The target is an ABM domain-containing protein from Pseudomonadota.

Target sequence: MTTGTNMINVLTRFKAQSGKEKALLELLKSLVQPTRNELGCVKYELHQENEKQGHFIFIKSFVDHAAFEKHQNTGHFKRLKKEMPELIAQEPEIIILSRHA

Starting minibinder sequence: MTFLEELVRLYSAVRRASRAVGDGADDARRTRRFLRYARRFLRRLRREHPEHAETVDELLRALRRAERRFERATSARGYRAALRYLALNMMFLF

Co-folded model of the target and the binder:
Amino acid sequence: MTTGTNMINVLTRFKAQSGKEKALLELLKSLVQPTRNELGCVKYELHQENEKQGHFIFIKSFVDHAAFEKHQNTGHFKRLKKEMPELIAQEPEIIILSRHA
Amino acid sequence: MTFLEELVRLYSAVRRASRAVGDGADDARRTRRFLRYARRFLRRLRREHPEHAETVDELLRALRRAERRFERATSARGYRAALRYLALNMMFLF
Repeated sequence: MTTGTNMINVLTRFKAQSGKEKALLELLKSLVQPTRNELGCVKYELHQENEKQGHFIFIKSFVDHAAFEKHQNTGHFKRLKKEMPELIAQEPEIIILSRHA
Repeated sequence: MTFLEELVRLYSAVRRASRAVGDGADDARRTRRFLRYARRFLRRLRREHPEHAETVDELLRALRRAERRFERATSARGYRAALRYLALNMMFLF
């Protein structure tokens, strides 16, 4: 398969405000299925760090930059943009990844 | 380096600058210097990636709003809030 050379792979790490862990989790979960339904979405997984309540990770892959930009204009992403700032303790960490295997 | 990688590099620097506010007596001067760096970074990025000019222009507008917040601020908390405003506007590009 040749589509992997243009892929966008991103890891995003979230930390919830104390007392907002469940609310943040529910918001982040609400993105999973709608994002997986986007044509250019290859992977969209939500994880919680073991032994760290309220610490969540998205592992995301999109076929190319255009697909990634389209994701950012969806209704489900706009909801995240509106609601997330009041639930997080700090701005999320963003890591761009290259897949080697 | 790709446009996205450059943006993440700036975003990470904004996060670090925000978290470093309150470490010393020169918070205002260091924050002002960082905001000037961020402006130069975005202007360079606009020149090098004209295909992304609209996105960079949106960020330059967000930066101007962050600069105004900084100018009104009188405390470490206010300087940090100005930098966090910029970070929030950037994070939704990822």

All structures and binding effects here are computed predictions, so experiments could tell a different story.

## Trial 1: R19Q and E71R

The binder edits R19Q and E71R leave predicted binding about the same. In helix 1, R19 hydrogen bonds to target Q90, which the shorter glutamine only grazes. Position 71, in helix 3, has no lasting target contact with either side chain. The hydrogen bond appears dispensable, and the starting design remains the parent sequence, the best so far and the base for further edits.

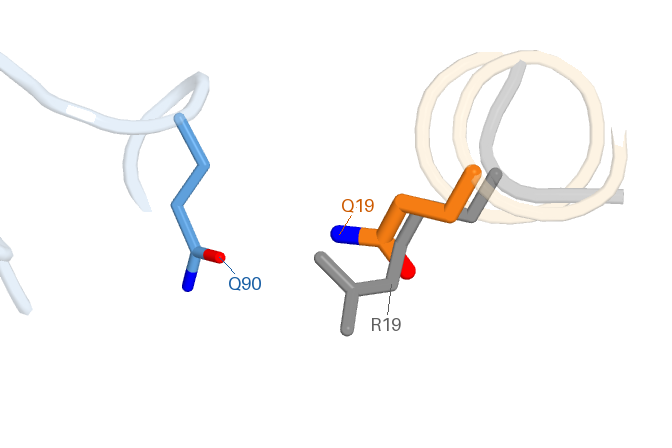
R19Q beside target Q90, with the old side chain in gray, the new one in orange and the target in blue. Throughout, dashed lines are the polar contacts of just the one model drawn; the discussion ignores those that don't recur across predictions.

## Trial 2: V8L and L93K

With V8L and L93K, predicted affinity rises, and both edits enter the parent sequence. In helix 1, L8 lies against target I94 and I96, as valine did. In helix 4, K93 keeps the backbone hydrogen bond to target Q72. Binder Y11 and R15 lose their packing against target P92. These contacts do not explain the gain, and neither edit can be credited alone.

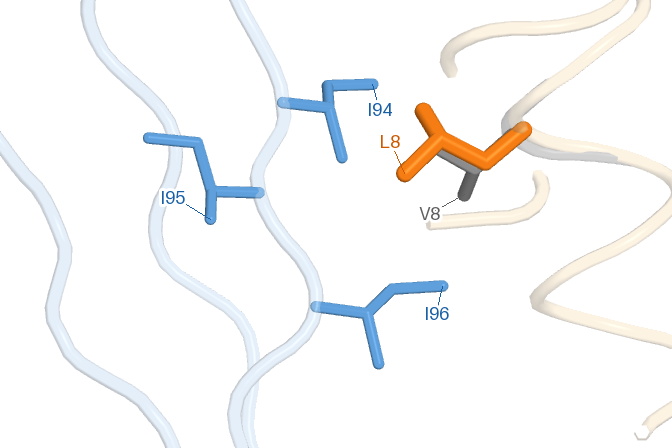
V8L next to target I94, I95 and I96.

## Trial 3: A87Q

A87Q is predicted to weaken binding. Both side chains touch target E91 from helix 4, but with glutamine present, the binder's neighboring L88 loses its own contact with E91. The larger residue may crowd this spot, and the parent sequence keeps alanine.

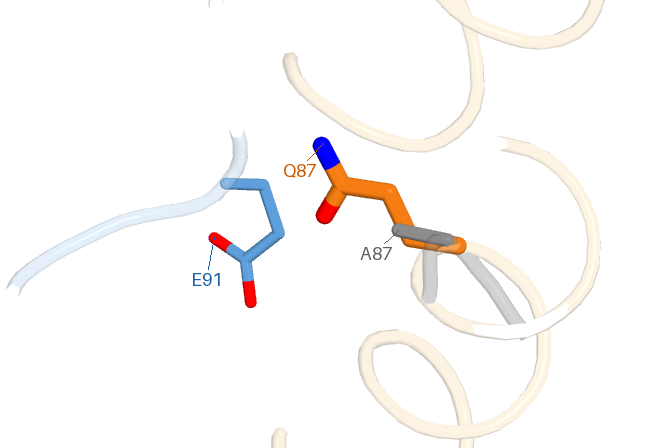
A87Q alongside target E91.

## Trial 4: L8E and R84N

The calculation disfavors L8E with R84N, and neither is kept. E8 still meets target I94 and I96, placing a charge against hydrophobic side chains. In helix 4, N84 touches target E91 but cannot form arginine's salt bridge. Either change could be costly, despite added packing elsewhere, such as binder L88 against target P85.

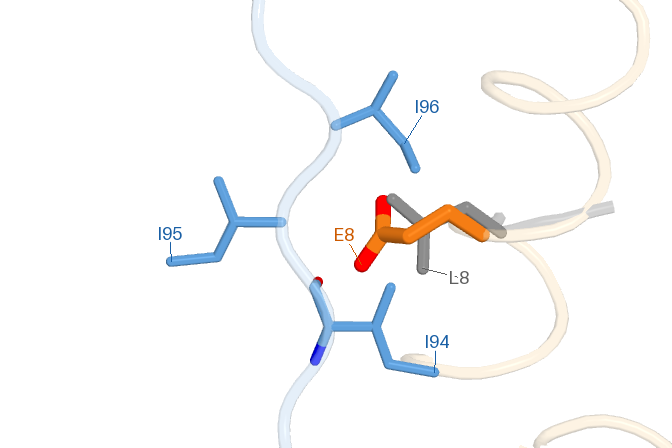
L8E with target I94, I95 and I96.

## Trial 5: L8A

L8A is predicted to be harmless. Alanine retains contact with target I96 but no longer reaches I94, while binder F94 picks up a contact with I96, perhaps compensating. Position 8 does not seem to need leucine's bulk, though without a gain the parent sequence stays as it is.

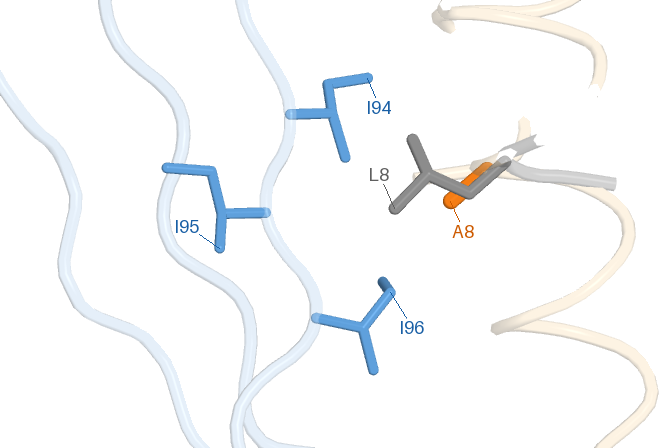
L8A across from target I94, I95 and I96.

## Trial 6: S18K

After S18K, predicted binding is stronger. Serine has no stable target contact from this part of helix 1, whereas lysine reaches target E91 and forms a salt bridge. Binder R84 also gains a hydrogen bond to the backbone of target P85, and binder L88 settles against that proline. Pairing a long, positive side chain with the glutamate is the likely benefit, and K18 is carried forward.

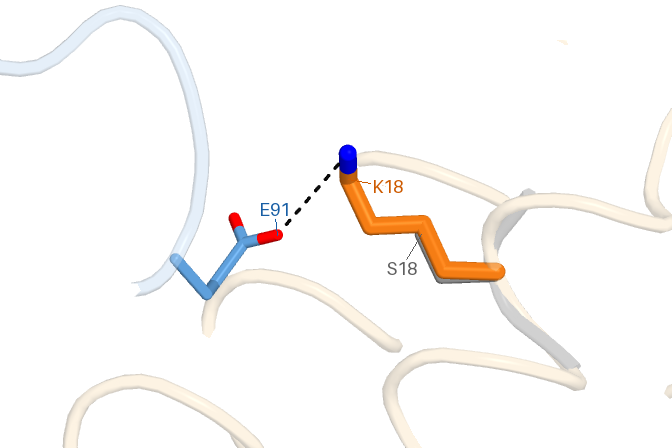
S18K and target E91.

## Trial 7: L4Y and F94V

When L4Y is paired with F94V, predicted affinity falls sharply. From helix 1, L4 nestles against target I8, F68 and I96. Tyrosine instead meets target H65 and hydrogen bonds to E69. At the binder's C-terminus, V94 still touches target I94 but lacks F94's backbone hydrogen bond to target K60. Leaving the hydrophobic patch and losing the terminal bond are both plausible causes, and both edits are dropped.

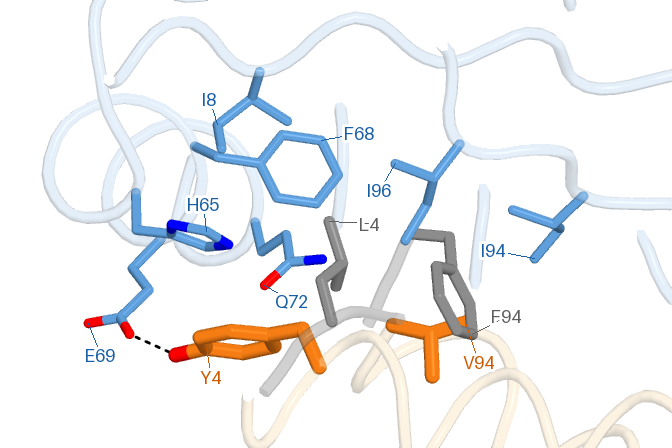
L4Y and F94V among target I8, H65, F68, E69, Q72, I94 and I96.

## Trial 8: F3Y and K18E

Together, F3Y and K18E are predicted to be harmful. Near the start of helix 1, Y3 makes fuller contact with target H65 than phenylalanine does. E18, however, replaces the salt bridge to target E91 with a nearby negative charge. Repulsion is the likelier explanation, given the result for S18K alone. The parent sequence is unchanged.

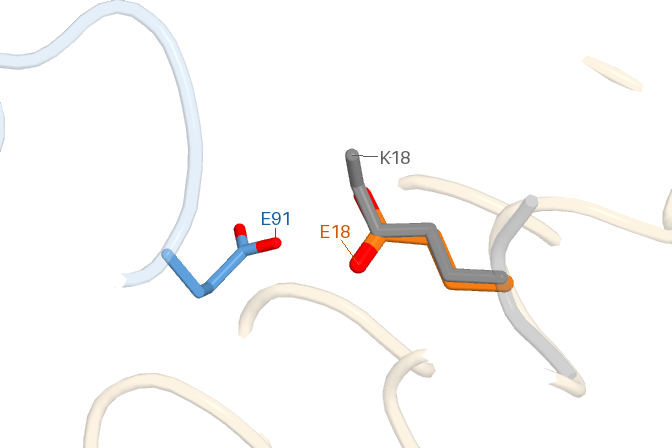
K18E near target E91.

## Trial 9: S12N and M91G

S12N and M91G are favored by the calculation and join the parent sequence. Position 12, in helix 1, makes no persistent target contact before or after. In helix 4, M91 rests against target M84 and P92, while glycine only skims target I94. Binder L4 trades target I96 for H65, and binder R15 loses its hydrogen bond to the backbone of target E91. Removing the methionine might let the binder settle differently, but the contacts give no clear reason for the gain.

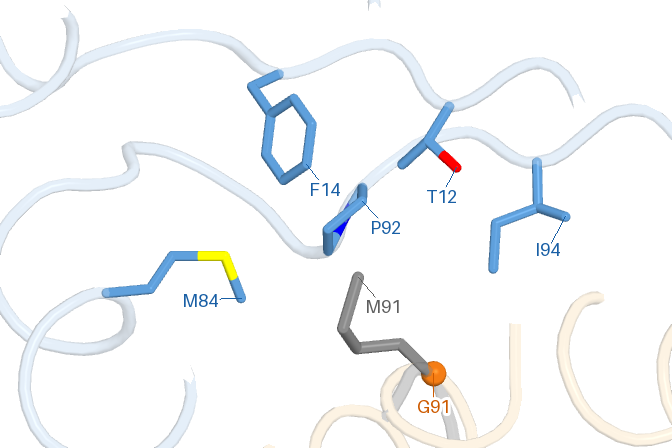
M91G amid target T12, F14, M84, P92 and I94.

## Trial 10: L4A and Y11F

Combining L4A with Y11F makes predicted binding much weaker, so neither is retained. Alanine gives up leucine's contacts with target I8, H65 and F68. Further along helix 1, F11 still lies against target I94 but lacks the hydroxyl that bonds to the backbone of target P92. A salt bridge to target E91 also passes from binder R84 to R15. Both edits remove plausible anchors, and their effects cannot be separated.

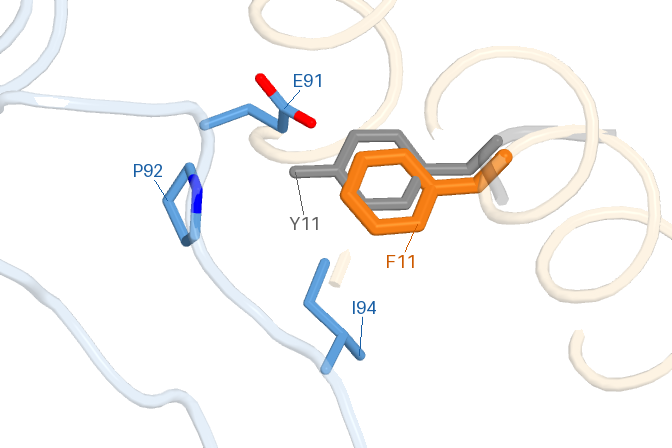
Y11F beside target E91, P92 and I94.

## Trial 11: R15G and F92Y

R15G plus F92Y has little effect on predicted affinity. Glycine removes contacts between helix 1 and target E91 and E93. In helix 4, Y92 keeps phenylalanine's contacts with target F77, K81 and M84, loses P85, and adds a hydrogen bond to the K81 backbone. The edits may each be mild or may offset one another, and neither is adopted.

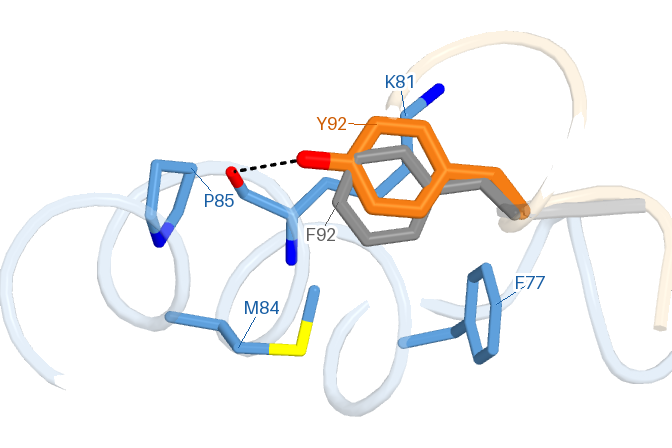
F92Y with target F77, K81, M84 and P85.

## Trial 12: E5D and L88F

The edits E5D and L88F lower predicted affinity and are set aside. Position 5, in helix 1, only brushes target I96 either way. In helix 4, F88 keeps leucine's contacts with target P85 and E91 and adds target I88, but binder R84 loses its salt bridge to E91. The ring may disturb that charge pair by more than its extra packing is worth.

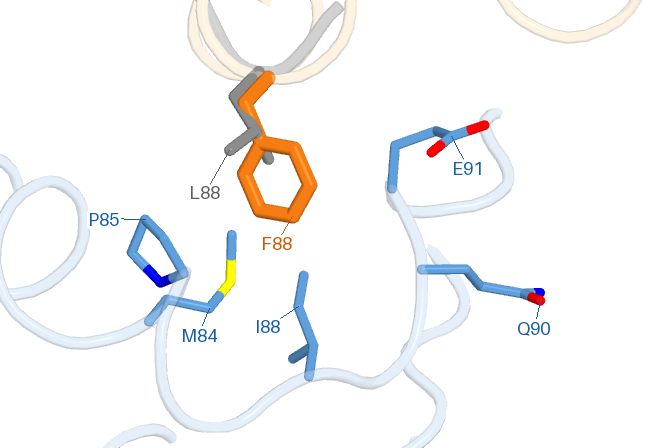
L88F among target M84, P85, I88, Q90 and E91.

## Trial 13: T55S

T55S is neutral in the calculation. Threonine hydrogen bonds from helix 3 to target E69, while serine makes only marginal contact. The bond seems to add little, perhaps because water can serve these polar groups equally well. T55 stays in the parent sequence.

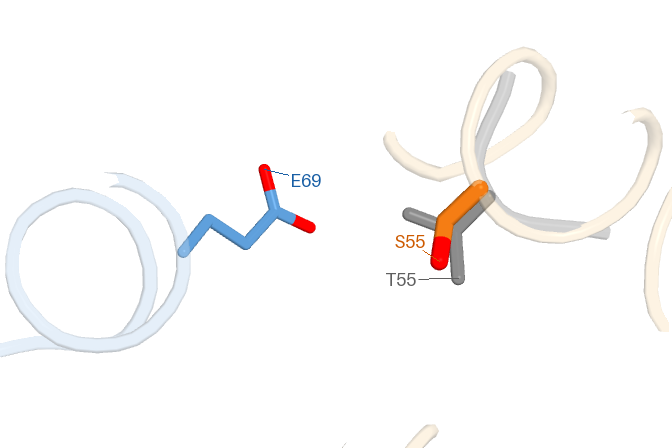
T55S next to target E69.

## Trial 14: R15K and F92S

With R15K and F92S, predicted binding hardly moves, and the parent sequence stands. K15 stays against target E91, loses E93 and gains a hydrogen bond to the backbone of P92. S92 touches only target K81, giving up F77, M84 and P85. The aromatic ring may matter less than its broad contact suggests, although the new hydrogen bond could mask a cost.

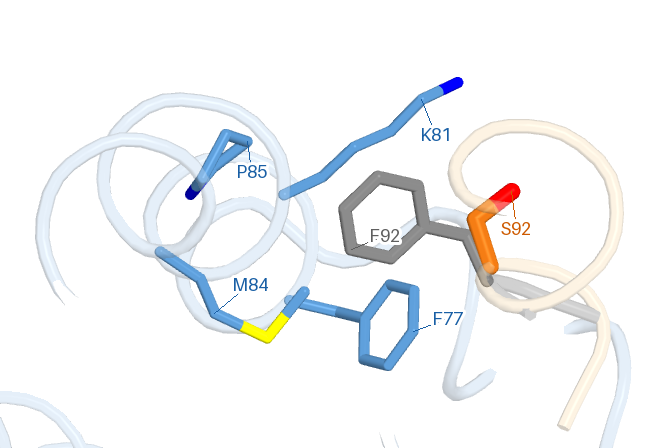
F92S facing target F77, K81, M84 and P85.

## Trial 15: L4F and T55F

L4F and T55F are jointly predicted to weaken binding and are not kept. F4 touches target H65 but loses I8 and F68. F55 cannot hydrogen bond to target E69, and the binder's loop residue H52 parts from target H65. Since T55S loses the same bond harmlessly, a poor fit at position 4 is a reasonable suspect, though bulk at 55 could also contribute.

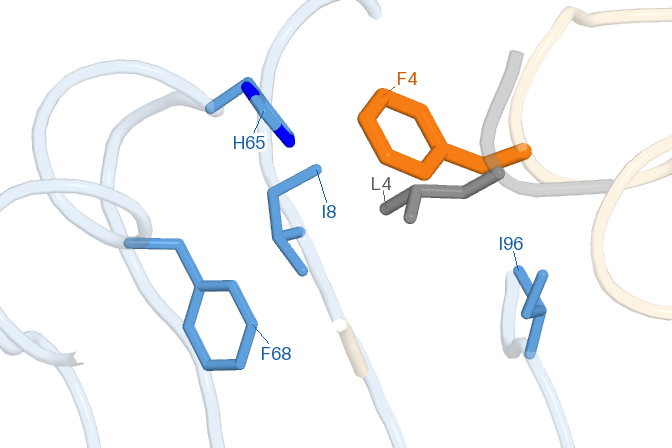
L4F with target I8, H65, F68 and I96.

## Trial 16: L8P and F94M

L8P with F94M is strongly disfavored by the calculation. Proline loses target I94, scarcely reaches I96 and probably distorts helix 1, where L4 also loses target F68. M94 still meets target I94 but, like valine earlier, lacks the backbone hydrogen bond to target K60. Either edit could be responsible, and the parent sequence takes neither.

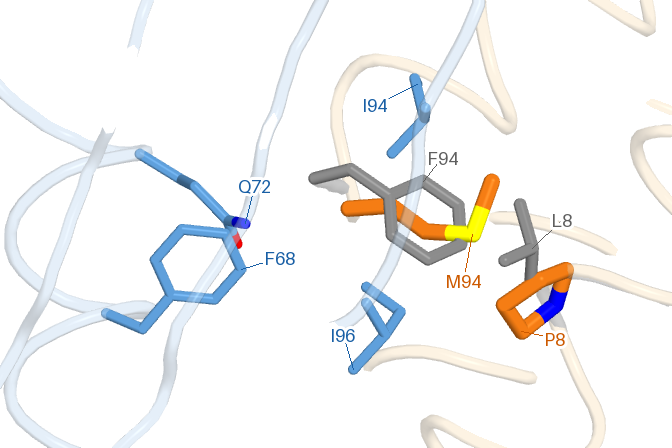
F94M and L8P near target F68, Q72, I94 and I96.

## Trial 17: N12D and K93L

Under N12D and K93L, predicted affinity falls, and the pair is discarded. Position 12 still has no consistent target contact, and L93 preserves the backbone hydrogen bond to target Q72, so the contacts offer no explanation. Both edits make the binder less positive, which might suit the target's interface glutamates less well.

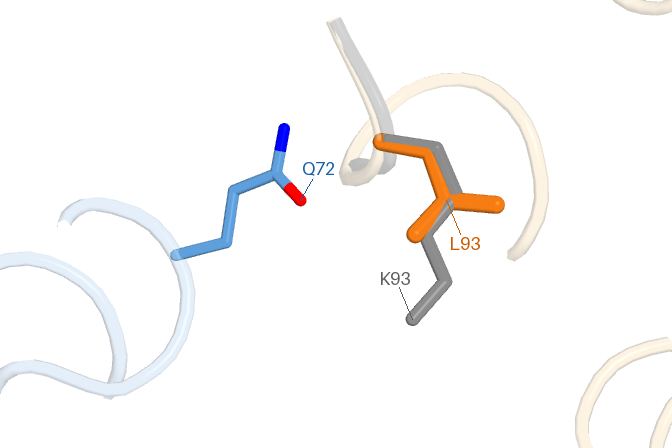
K93L beside target Q72.

## Trial 18: Y11S

Y11S on its own is predicted to be harmful. Serine loses both the packing against target I94 and the hydrogen bond to the backbone of target P92, and binder R15 slips off target E91. A hydroxyl apparently does little here without a ring to extend its reach and cover the hydrophobic surface. Y11 remains.

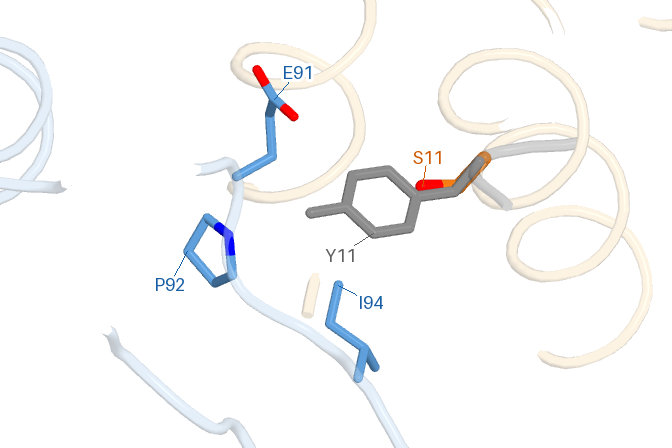
Y11S opposite target E91, P92 and I94.

## Trial 19: K18N and F94S

K18N and F94S bring a large drop in predicted affinity, and neither is carried forward. N18 hydrogen bonds to target E91 in place of the salt bridge, and S94 loses hold of target K60 and I94. Binder R84 also loses its salt bridge to E91, and binder K93 its backbone bond to target Q72. The pair seems to loosen separate parts of the interface at once.

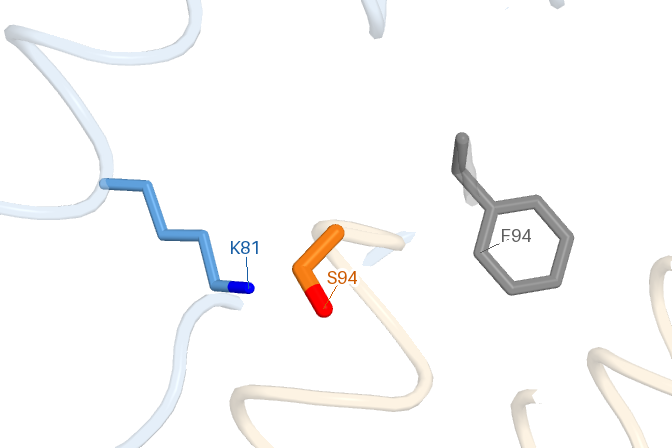
F94S with target K81, showing the old binder overlaid on the new pose.

## What this target wants

The best design comes from trial 9 and carries V8L, S12N, S18K, M91G and L93K. Its predicted binding is far stronger than the starting design's, and its interface is modelled with confidence.

Final sequence: MTFLEELLRLYNAVRRAKRAVGDGADDARRTRRFLRYARRFLRRLRREHPEHAETVDELLRALRRAERRFERATSARGYRAALRYLALNMGFKF

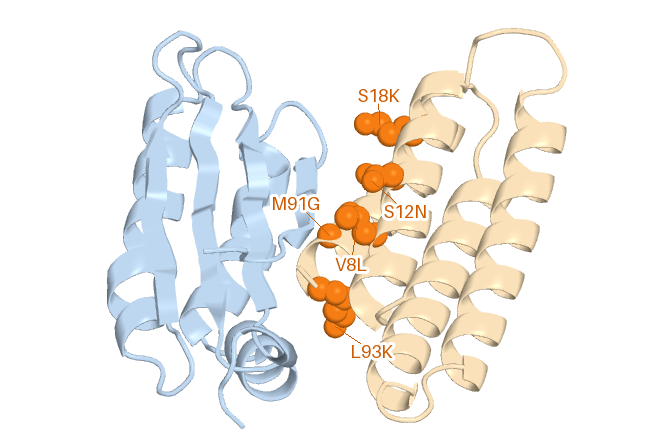
The final complex, with the target in pale blue, the binder in pale orange and side chains that differ from the start as orange spheres.

The predictions favor a binder that covers the target's hydrophobic strand residues and sets positive charge around target E91. Single edits support lysine at binder position 18 for its salt bridge, tyrosine at 11 to reach target P92 and I94, and a small alanine at 87.

Paired edits give less direct support for leucine at 4 against target I8 and F68, arginine at 84 and leucine at 88 around target E91 and P85, and phenylalanine at 94 by target I94 and K60. Every variant that replaces binder F94 has much weaker predicted binding, though each carries a second edit. Binder G91, N12 and K93 also arrive in favored pairs, with their individual roles unresolved.

The calculations tolerate alanine at binder position 8, serine at 55 and, in the combinations tried, changes at 15, 19, 71 and 92. They disfavor designs with negative charge at 8, 12 or 18, proline at 8, alanine or an aromatic ring at 4, or extra bulk at 87 or 88.